Engineer: The target is a DUF3139 domain-containing protein from Domibacillus, possibly just one domain of it: MKRFKITIFLLIFTIGSTLYWYIEYPAHEKLAEARINEYMKLQGIDKSKVWKKRSSRDSKQGRWEISYKFKDEKKIRYQYMYDKSQDRVLLFVFDDPRMNGGRTISRGMNHPPLAEGWTEFDQTGKIVTP
The starting design is an 83-residue minibinder: MSREEKFELVYQAVLKMPLDTQEGFKKSYDIMYDIAKESGVDSKELDELKDESYEQYIKDGGDEKKWKDKEIVLDLVAKNLAQ

Predicted starting complex, target first:
């Protein structure tokens, strides 16, 4: 009787865990990319200018990060971060760390951030204007 | 610099992060990055100090929801220190 309940629990847990990873994890990635792409569209970025792209997930918190460099700004790195819990994007812009010591920059880039901090999105995927 | 001194510098910087405004994220990143570089704190050690800072923050009655924003800054600094 305890073995039957343990078996059912393990089956339910295994099915639940599998569904979570199969559905939620790729959906989180796609949502992050959609939000960051919308942010970049509003910046006026032509995706054909992308030189390098690096997409990664912060394994500890599950946040998505996408880093871009553009052909006309090869030393400038655009670091986009997506926070699913509040449906918002943050952009930090970095100059060459050898020249700027790894600090962010607030000017001298072709595609400035839409805001100084987080940009929030509504349920339709449009930014919430401050 | 001793590990205790590193923790105090990092923790005080975490407490002073002005993340209640959007402008504060850039400033918080730059200050924390500078502290790590000047103190000889590498990416791995900053992650350790982050975890210790979280425990102390909660012990001191800090708001866990506000910690998430502070952690984003610390994680980005740690990532860029590893480059």
């Amino acid at each position: 009787m305890k073995r039957f309940k343990i078996t059912i629990f393990l089956l339910i847990f295994t099915i639940g865990s599998t569904l979570y990873w199969y559905i939620e994890y790729p959906a989180h990635e796609k949502l992050a990319e959609a939000r960051i792409n919308e942010y970049m569209k509003l910046q006026g970025i032509d995706k054909s200018k992308v030189w390098k792209k690096r997409s990664s997930r912060d394994s500890k918190q599950g946040r998505w990060e996408i880093s871009y460099k553009f052909k006309d700004e090869k030393k400038i790195r655009y670091q986009y971060m997506y926070d699913k819990s509040q449906d918002r994007v943050l952009l930090f812009v970095f100059d060459d760390p050898r020249m700027n010591g790894g600090r962010t920059i607030s000017r001298g880039m072709n595609h400035p951030p839409l805001a100084e901090g987080w940009t929030e999105f509504d349920q339709t995927g449009k930014i919430v204007t401050p | 610099m001793s590990r205790e001194e590193k923790f105090e510098l990092v923790y005080q910087a975490v407490l002073k992060m002005p993340l209640d405004t959007q402008e504060g994220f850039k400033k918080s990143y730059d200050i924390m990055y500078d502290i790590a570089k000047e103190s000889g704190v590498d990416s791995k050690e900053l992650d350790e100090l982050k975890d210790e800072s979280y425990e102390q923050y909660i012990k001191d009655g800090g708001d866990e929801k506000k910690w998430k924003d502070k952690e984003i800054v610390l994680d980005l600094v740690a990532k860029n220190l590893a480059q």
What is the site like?

Analyst: It spans a sheet, including the target's R63, E65, M81 and R88 to F94, plus nearby loops and helical Y39. The starting binder has no reliable placement on it. All structures and binding changes here are computed, not measured.

Engineer: The first step swaps Q to E at position 22 and D to W at position 69 of the binder.

Analyst: Predicted affinity falls. Neither version docks convincingly, so contacts cannot say why. The starting design remains the template, the best so far.

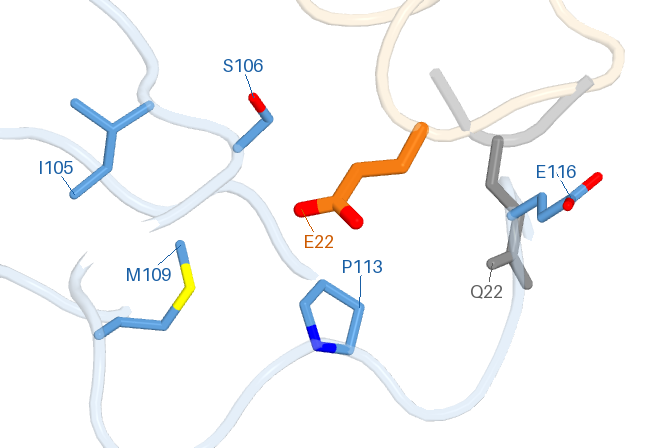
Q to E at position 22 near target P113 and E116, with the old binder overlaid on the new pose; old side chains are gray, new ones orange and target residues blue. Dashes in these pictures mark polar contacts in a single prediction; the discussion ignores those that don't recur across predictions.

Engineer: What about Y to D at position 29 with D to G at position 69?

Analyst: That is predicted to be harmful. The binder still finds no definite position, leaving no contacts to interpret.

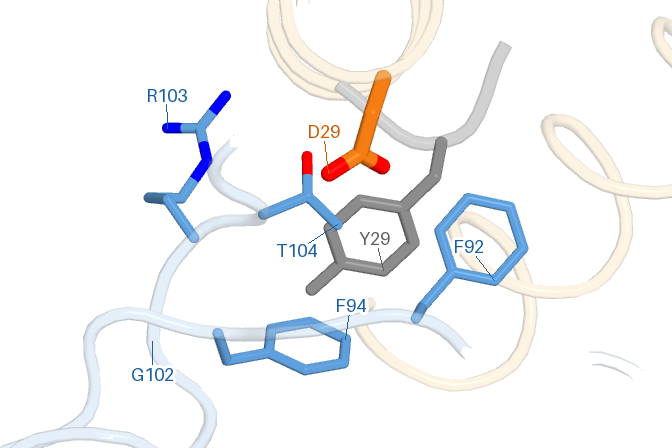
Y to D at position 29, with target F92, F94 and R103.

Engineer: And Q to E at position 22 with D to K at position 75?

Analyst: Predicted affinity is lower, and the placement stays too uncertain to suggest a cause.

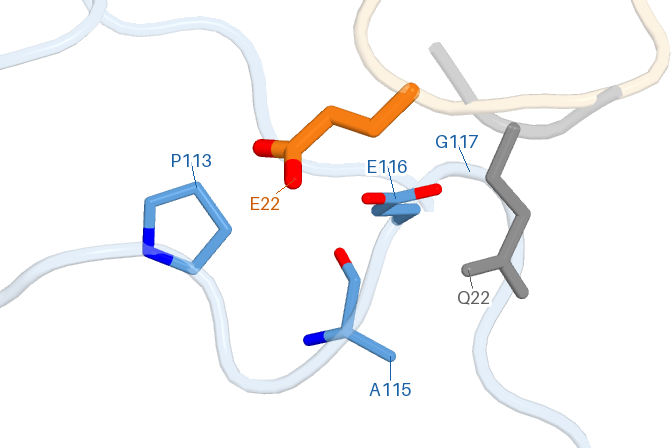
Q to E at position 22 near target E116 and G117, with the old binder overlaid on the new pose.

Engineer: Next is Q to N at position 22 with E to V at position 23.

Analyst: Predicted affinity rises sharply, and both swaps enter the template. A credible pose appears, with binder N22 forming a backbone-to-backbone hydrogen bond with target G117 and binder V23 resting against target E116. Removing an acid beside E116 may relieve repulsion, but this step cannot separate the two swaps.

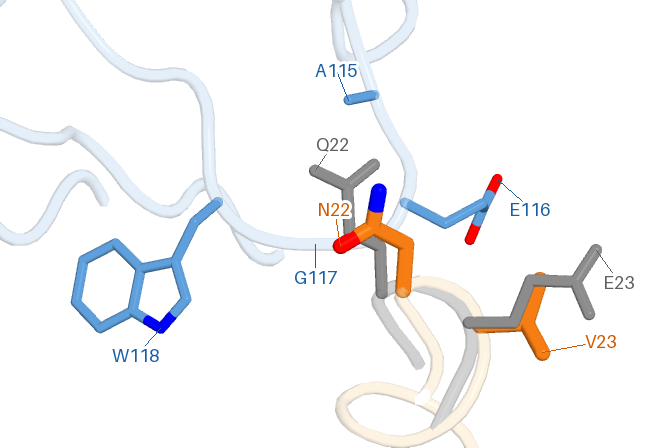
Q to N at position 22 and E to V at position 23, with target E116 and G117.

Engineer: How about Y to K at position 29 and D to G at position 47?

Analyst: They are expected to reduce affinity greatly, and the docking becomes unreliable. In the template, Y29 lies against the target's F92, F94, R103 and T104 and hydrogen-bonds to its G102 backbone, while binder D47 only grazes target K60. Losing the ring is the likelier cause, though glycine could also weaken the binder's third helix.

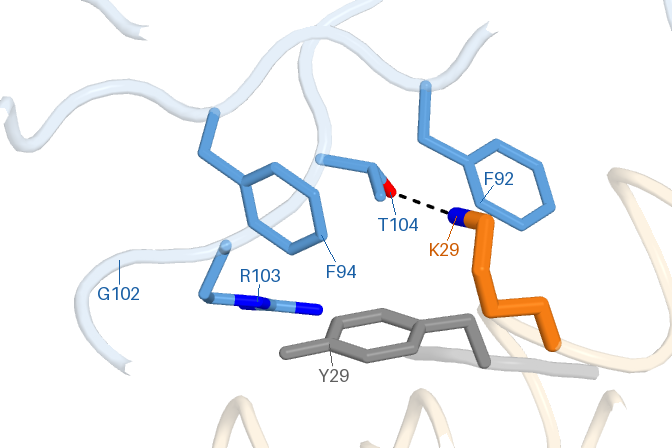
Y to K at position 29, with target F92, F94 and G102.

Engineer: What does L to R at position 76 do?

Analyst: It is predicted to be harmless but no improvement, so the template stands. Leucine touches the target's Q79, F92 and F94. Arginine keeps F92, reaches M81, hydrogen-bonds to Q79 and forms a salt bridge with E65. However, binder F25 loses contact with target L90 and F92, so gains and losses may cancel.

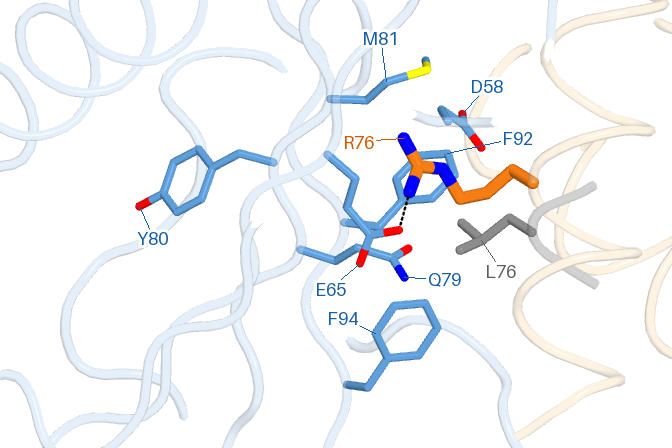
L to R at position 76, with target E65, Q79 and F92.

Engineer: And N to T at position 22?

Analyst: Predicted affinity falls. Threonine merely brushes target E116 and G117, and the backbone hydrogen bond is gone. Its branching close to the main chain may make that fit awkward.

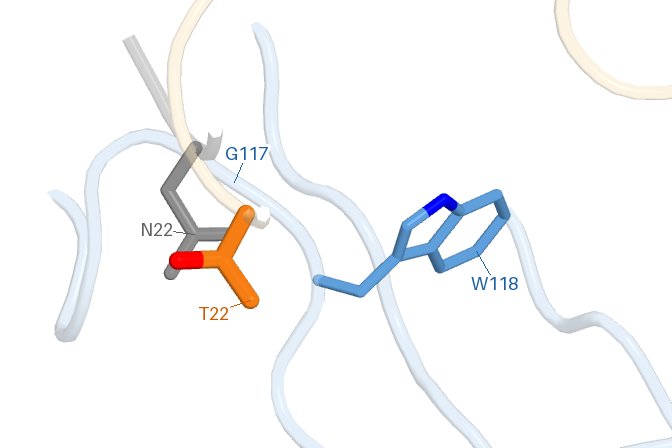
N to T at position 22, with target G117 and W118.

Engineer: What about Y to L at position 29?

Analyst: Predicted affinity is far lower, with no dependable pose left. This lone swap suggests that hydrophobicity is not enough. Leucine lacks both the flat ring that meets target F92 and F94 and the hydroxyl that can bond to the G102 backbone.

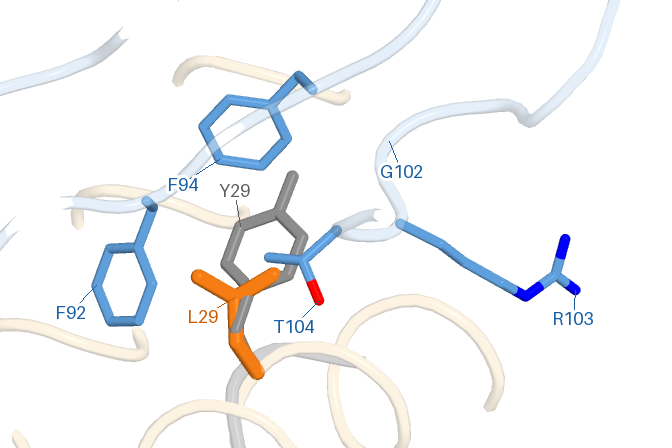
Y to L at position 29, with target F92, F94 and G102.

Engineer: Next, K to M at position 26.

Analyst: That is expected to enhance affinity, and M26 joins the template. Lysine lies along target T104, I105 and S106, whereas methionine contacts T104 and F92. A flexible, uncharged chain probably suits that aromatic neighbor better. Binder N22 also shifts, hydrogen-bonding to the target's L91 backbone and touching P113.

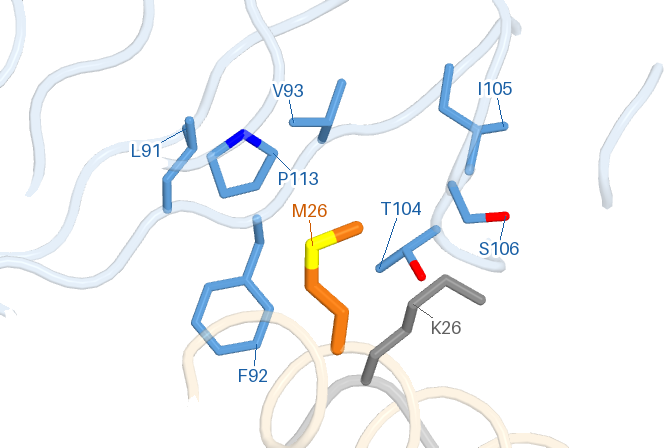
K to M at position 26, with target F92, T104 and I105.

Engineer: What of K to T at position 65 and K to R at position 68?

Analyst: Predicted affinity is essentially unchanged, and neither is kept. Binder position 65 has no lasting target contact either way. At 68, lysine skims target R63, and arginine skims S85 and Q86 as well. Both positions seem too peripheral to matter much.

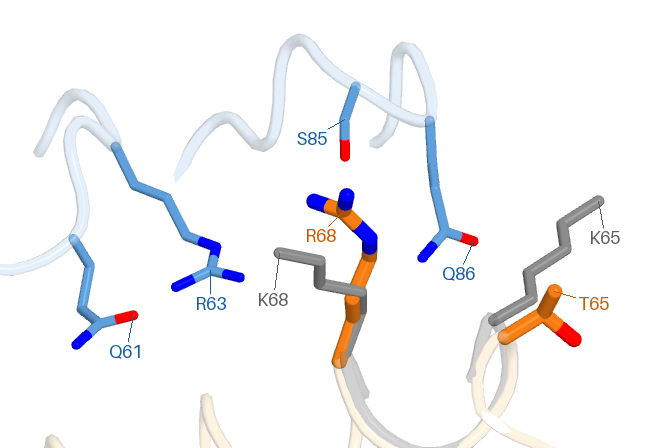
K to T at position 65 and K to R at position 68, with target R63, S85 and Q86.

Engineer: Then N to Y at position 22 with I to F at position 72?

Analyst: Predicted affinity drops steeply, and the binder loses its defined placement. The template's N22 bonds to the target's L91 backbone, and its I72 nestles against target R63, M81 and L90. Either new ring could be too bulky.

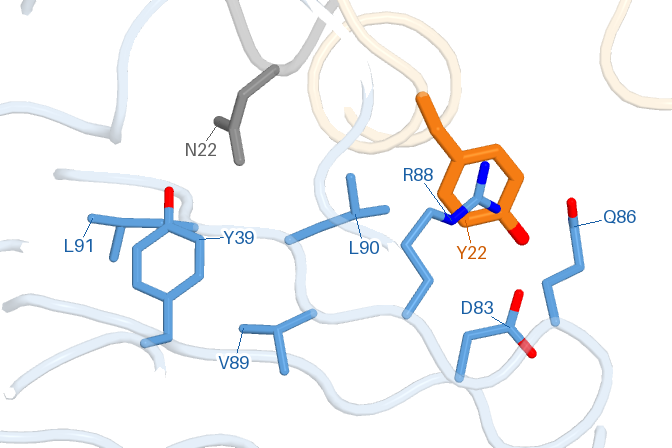
N to Y at position 22 near target Y39, L90 and L91, with the variant overlaid on the template's pose.

Engineer: And N to T at position 22 with D to F at position 75?

Analyst: The pair is predicted to be very harmful. Threonine trades the target's L91 backbone for hydrogen bonds along A115 to G117. Phenylalanine gives up the salt bridge to target R63 and sits against D58, E65 and M81, a largely acidic setting for a nonpolar ring. The new contacts apparently cannot replace the old ones.

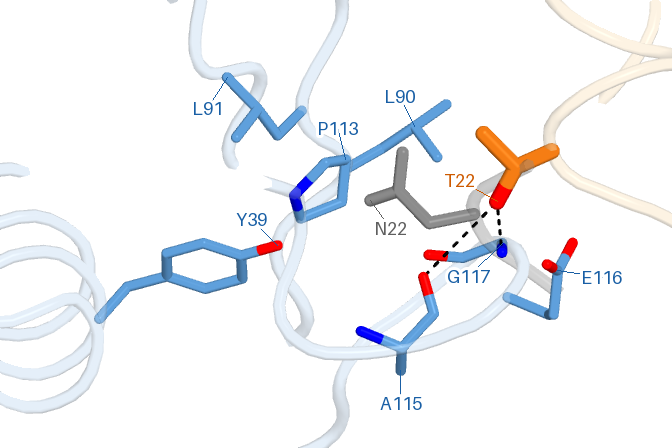
N to T at position 22, with target L91, A115, E116 and G117.

Engineer: What about N to Q at position 22 alone?

Analyst: Predicted affinity is much lower, and no trustworthy pose remains. Glutamine offers the same amide one carbon farther out, so reach probably matters beside target L91 and P113. Binder V23 is still present, so it cannot secure the pose without help from position 22.

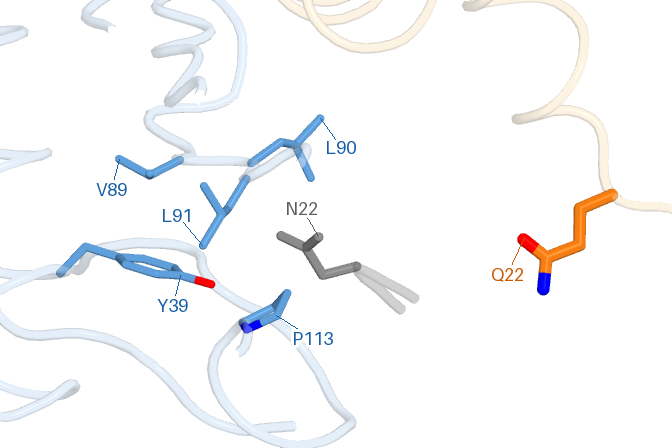
N to Q at position 22 near target L91 and P113, with the variant overlaid on the template's pose.

Engineer: Next, N to K at position 22 and D to L at position 69.

Analyst: These are expected to reduce affinity severely, and the docking is again uncertain. Lysine replaces the short amide at target L91, while leucine can make neither binder D69's hydrogen bond to target Q86 nor its salt bridge with R88. Either loss could contribute.

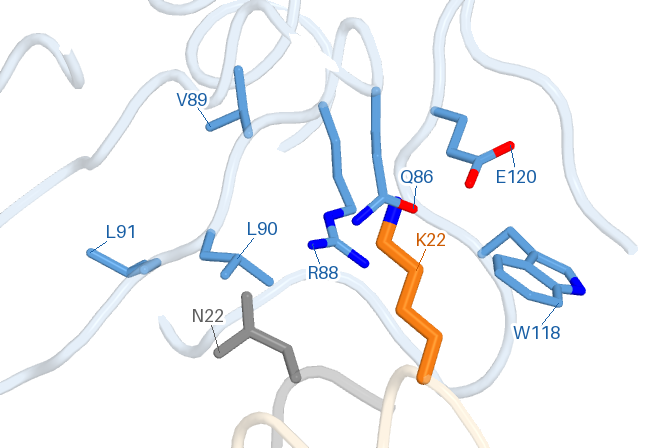
N to K at position 22 near target V89, L90 and L91, with the variant overlaid on the template's pose.

Engineer: How do F to M at position 25 and D to E at position 69 fare?

Analyst: Predicted affinity falls. Methionine still touches target L90 and F92, adding G117. Glutamate keeps the bridge to target R88 but bonds to W118 instead of Q86. Elsewhere, binder I72 leaves target L90 and binder D75 loses its bridge to R63, so the pair may unsettle the fourth helix.

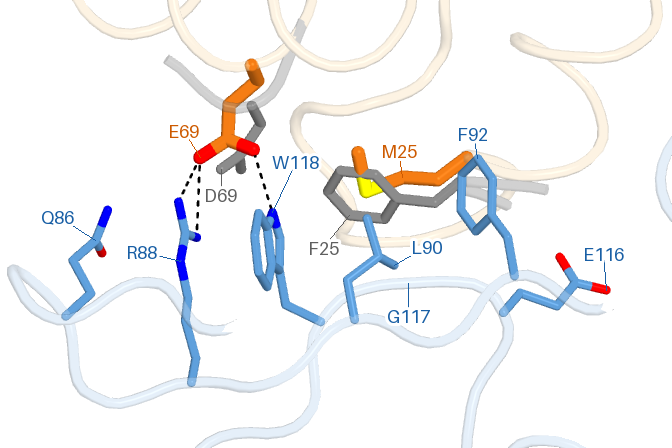
F to M at position 25 and D to E at position 69, with target R88, L90, F92 and W118.

Engineer: And D to N at both positions 30 and 69?

Analyst: That is predicted to be helpful, and the template takes both. Binder N30 keeps aspartate's contacts with target R103 and T104, including hydrogen bonds to T104 and its backbone. Binder N69 hydrogen-bonds to target Q86 and R88, giving up the salt bridge. Binder N22 gains a hydrogen bond to target Y39, and binder M26 reaches V93. Neutral amides may let the binder settle better, but neither swap can be credited alone.

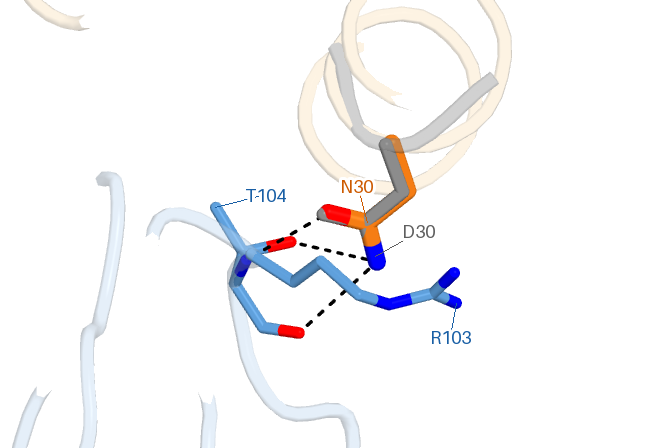
D to N at position 30, with target R103 and T104.

Engineer: What about Y to T at position 29 with I to S at position 72?

Analyst: Predicted affinity plunges, and the placement becomes doubtful. Both side chains shrink, probably leaving gaps where the tyrosine covers target F92 and F94 and the isoleucine covers M81 and L90.

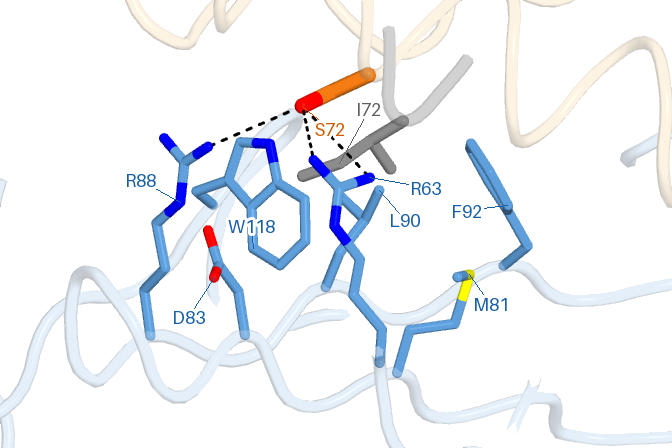
I to S at position 72, with target R63, M81 and L90.

Engineer: And N to Q at position 22 with I to V at position 72?

Analyst: Predicted affinity is far lower, although a pose survives. Glutamine keeps the bond to the target's L91 backbone but loses Y39 and L90. Valine also leaves L90, touching F92 and W118 instead, and binder Y29 slips off target F92 and R103. Small changes in length seem to displace the wider interface.

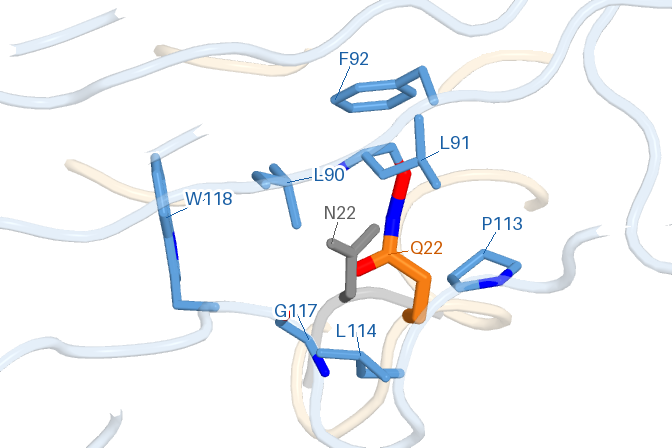
N to Q at position 22, with target L90, L91 and P113.

Engineer: What about N to I at position 22 and I to Y at position 72?

Analyst: They are expected to reduce affinity heavily, leaving no convincing pose. Isoleucine's side chain cannot hydrogen-bond to target Y39 or L91, and tyrosine may crowd target M81 and L90.

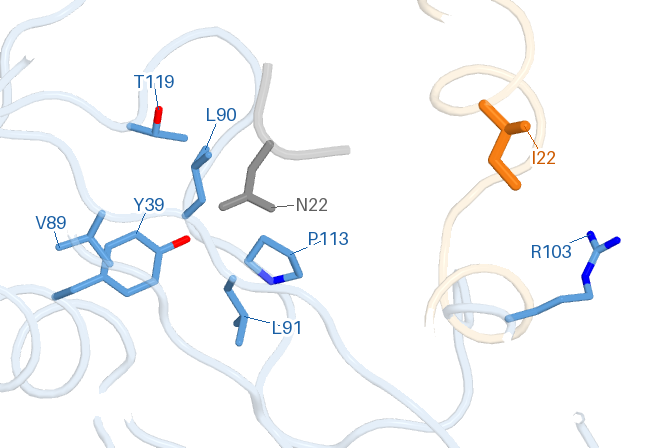
N to I at position 22 near target Y39 and L91, with the variant overlaid on the template's pose.

Engineer: Which design comes out best?

Analyst: The template carrying N22, V23, M26, N30 and N69, with a confidently modelled interface and far higher predicted affinity than the start: MSREEKFELVYQAVLKMPLDTNVGFMKSYNIMYDIAKESGVDSKELDELKDESYEQYIKDGGDEKKWKNKEIVLDLVAKNLAQ

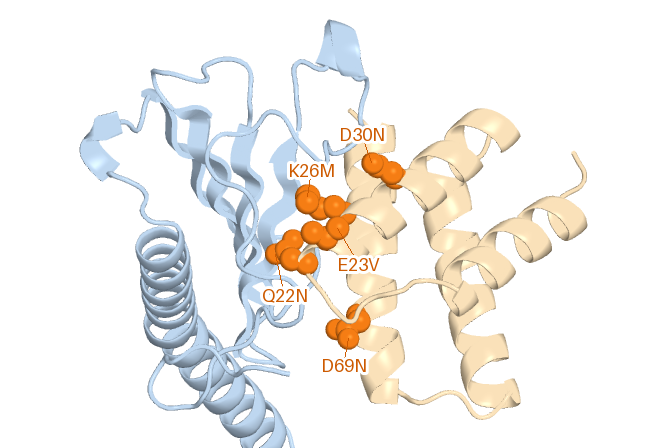
The final complex, with the target pale blue, the binder pale orange and side chains changed from the start as orange spheres.

Engineer: So what does this target want from a binder?

Analyst: The predictions favor two helices covering the nonpolar patch around target M81, L90, F92 and F94. On the binder's second helix, they favor a short amide at 22 for target Y39 and the L91 backbone, methionine at 26 against F92, and tyrosine at 29 reaching the G102 backbone. Binder F25 adds packing, while N30, Y33 and D34 hold the target's G102 to T104 loop.

On the fourth helix, they favor isoleucine at 72 and asparagine at 69, though both were only changed in pairs. Around these, binder E71 and D75 pair with target R63, and binder K79 with target E65. Positions 65, 68 and 76 tolerate the swaps tried. The predictions argue against longer or branched residues at 22, losing the tyrosine at 29 and, less certainly, resizing 72 or removing the acid at 75.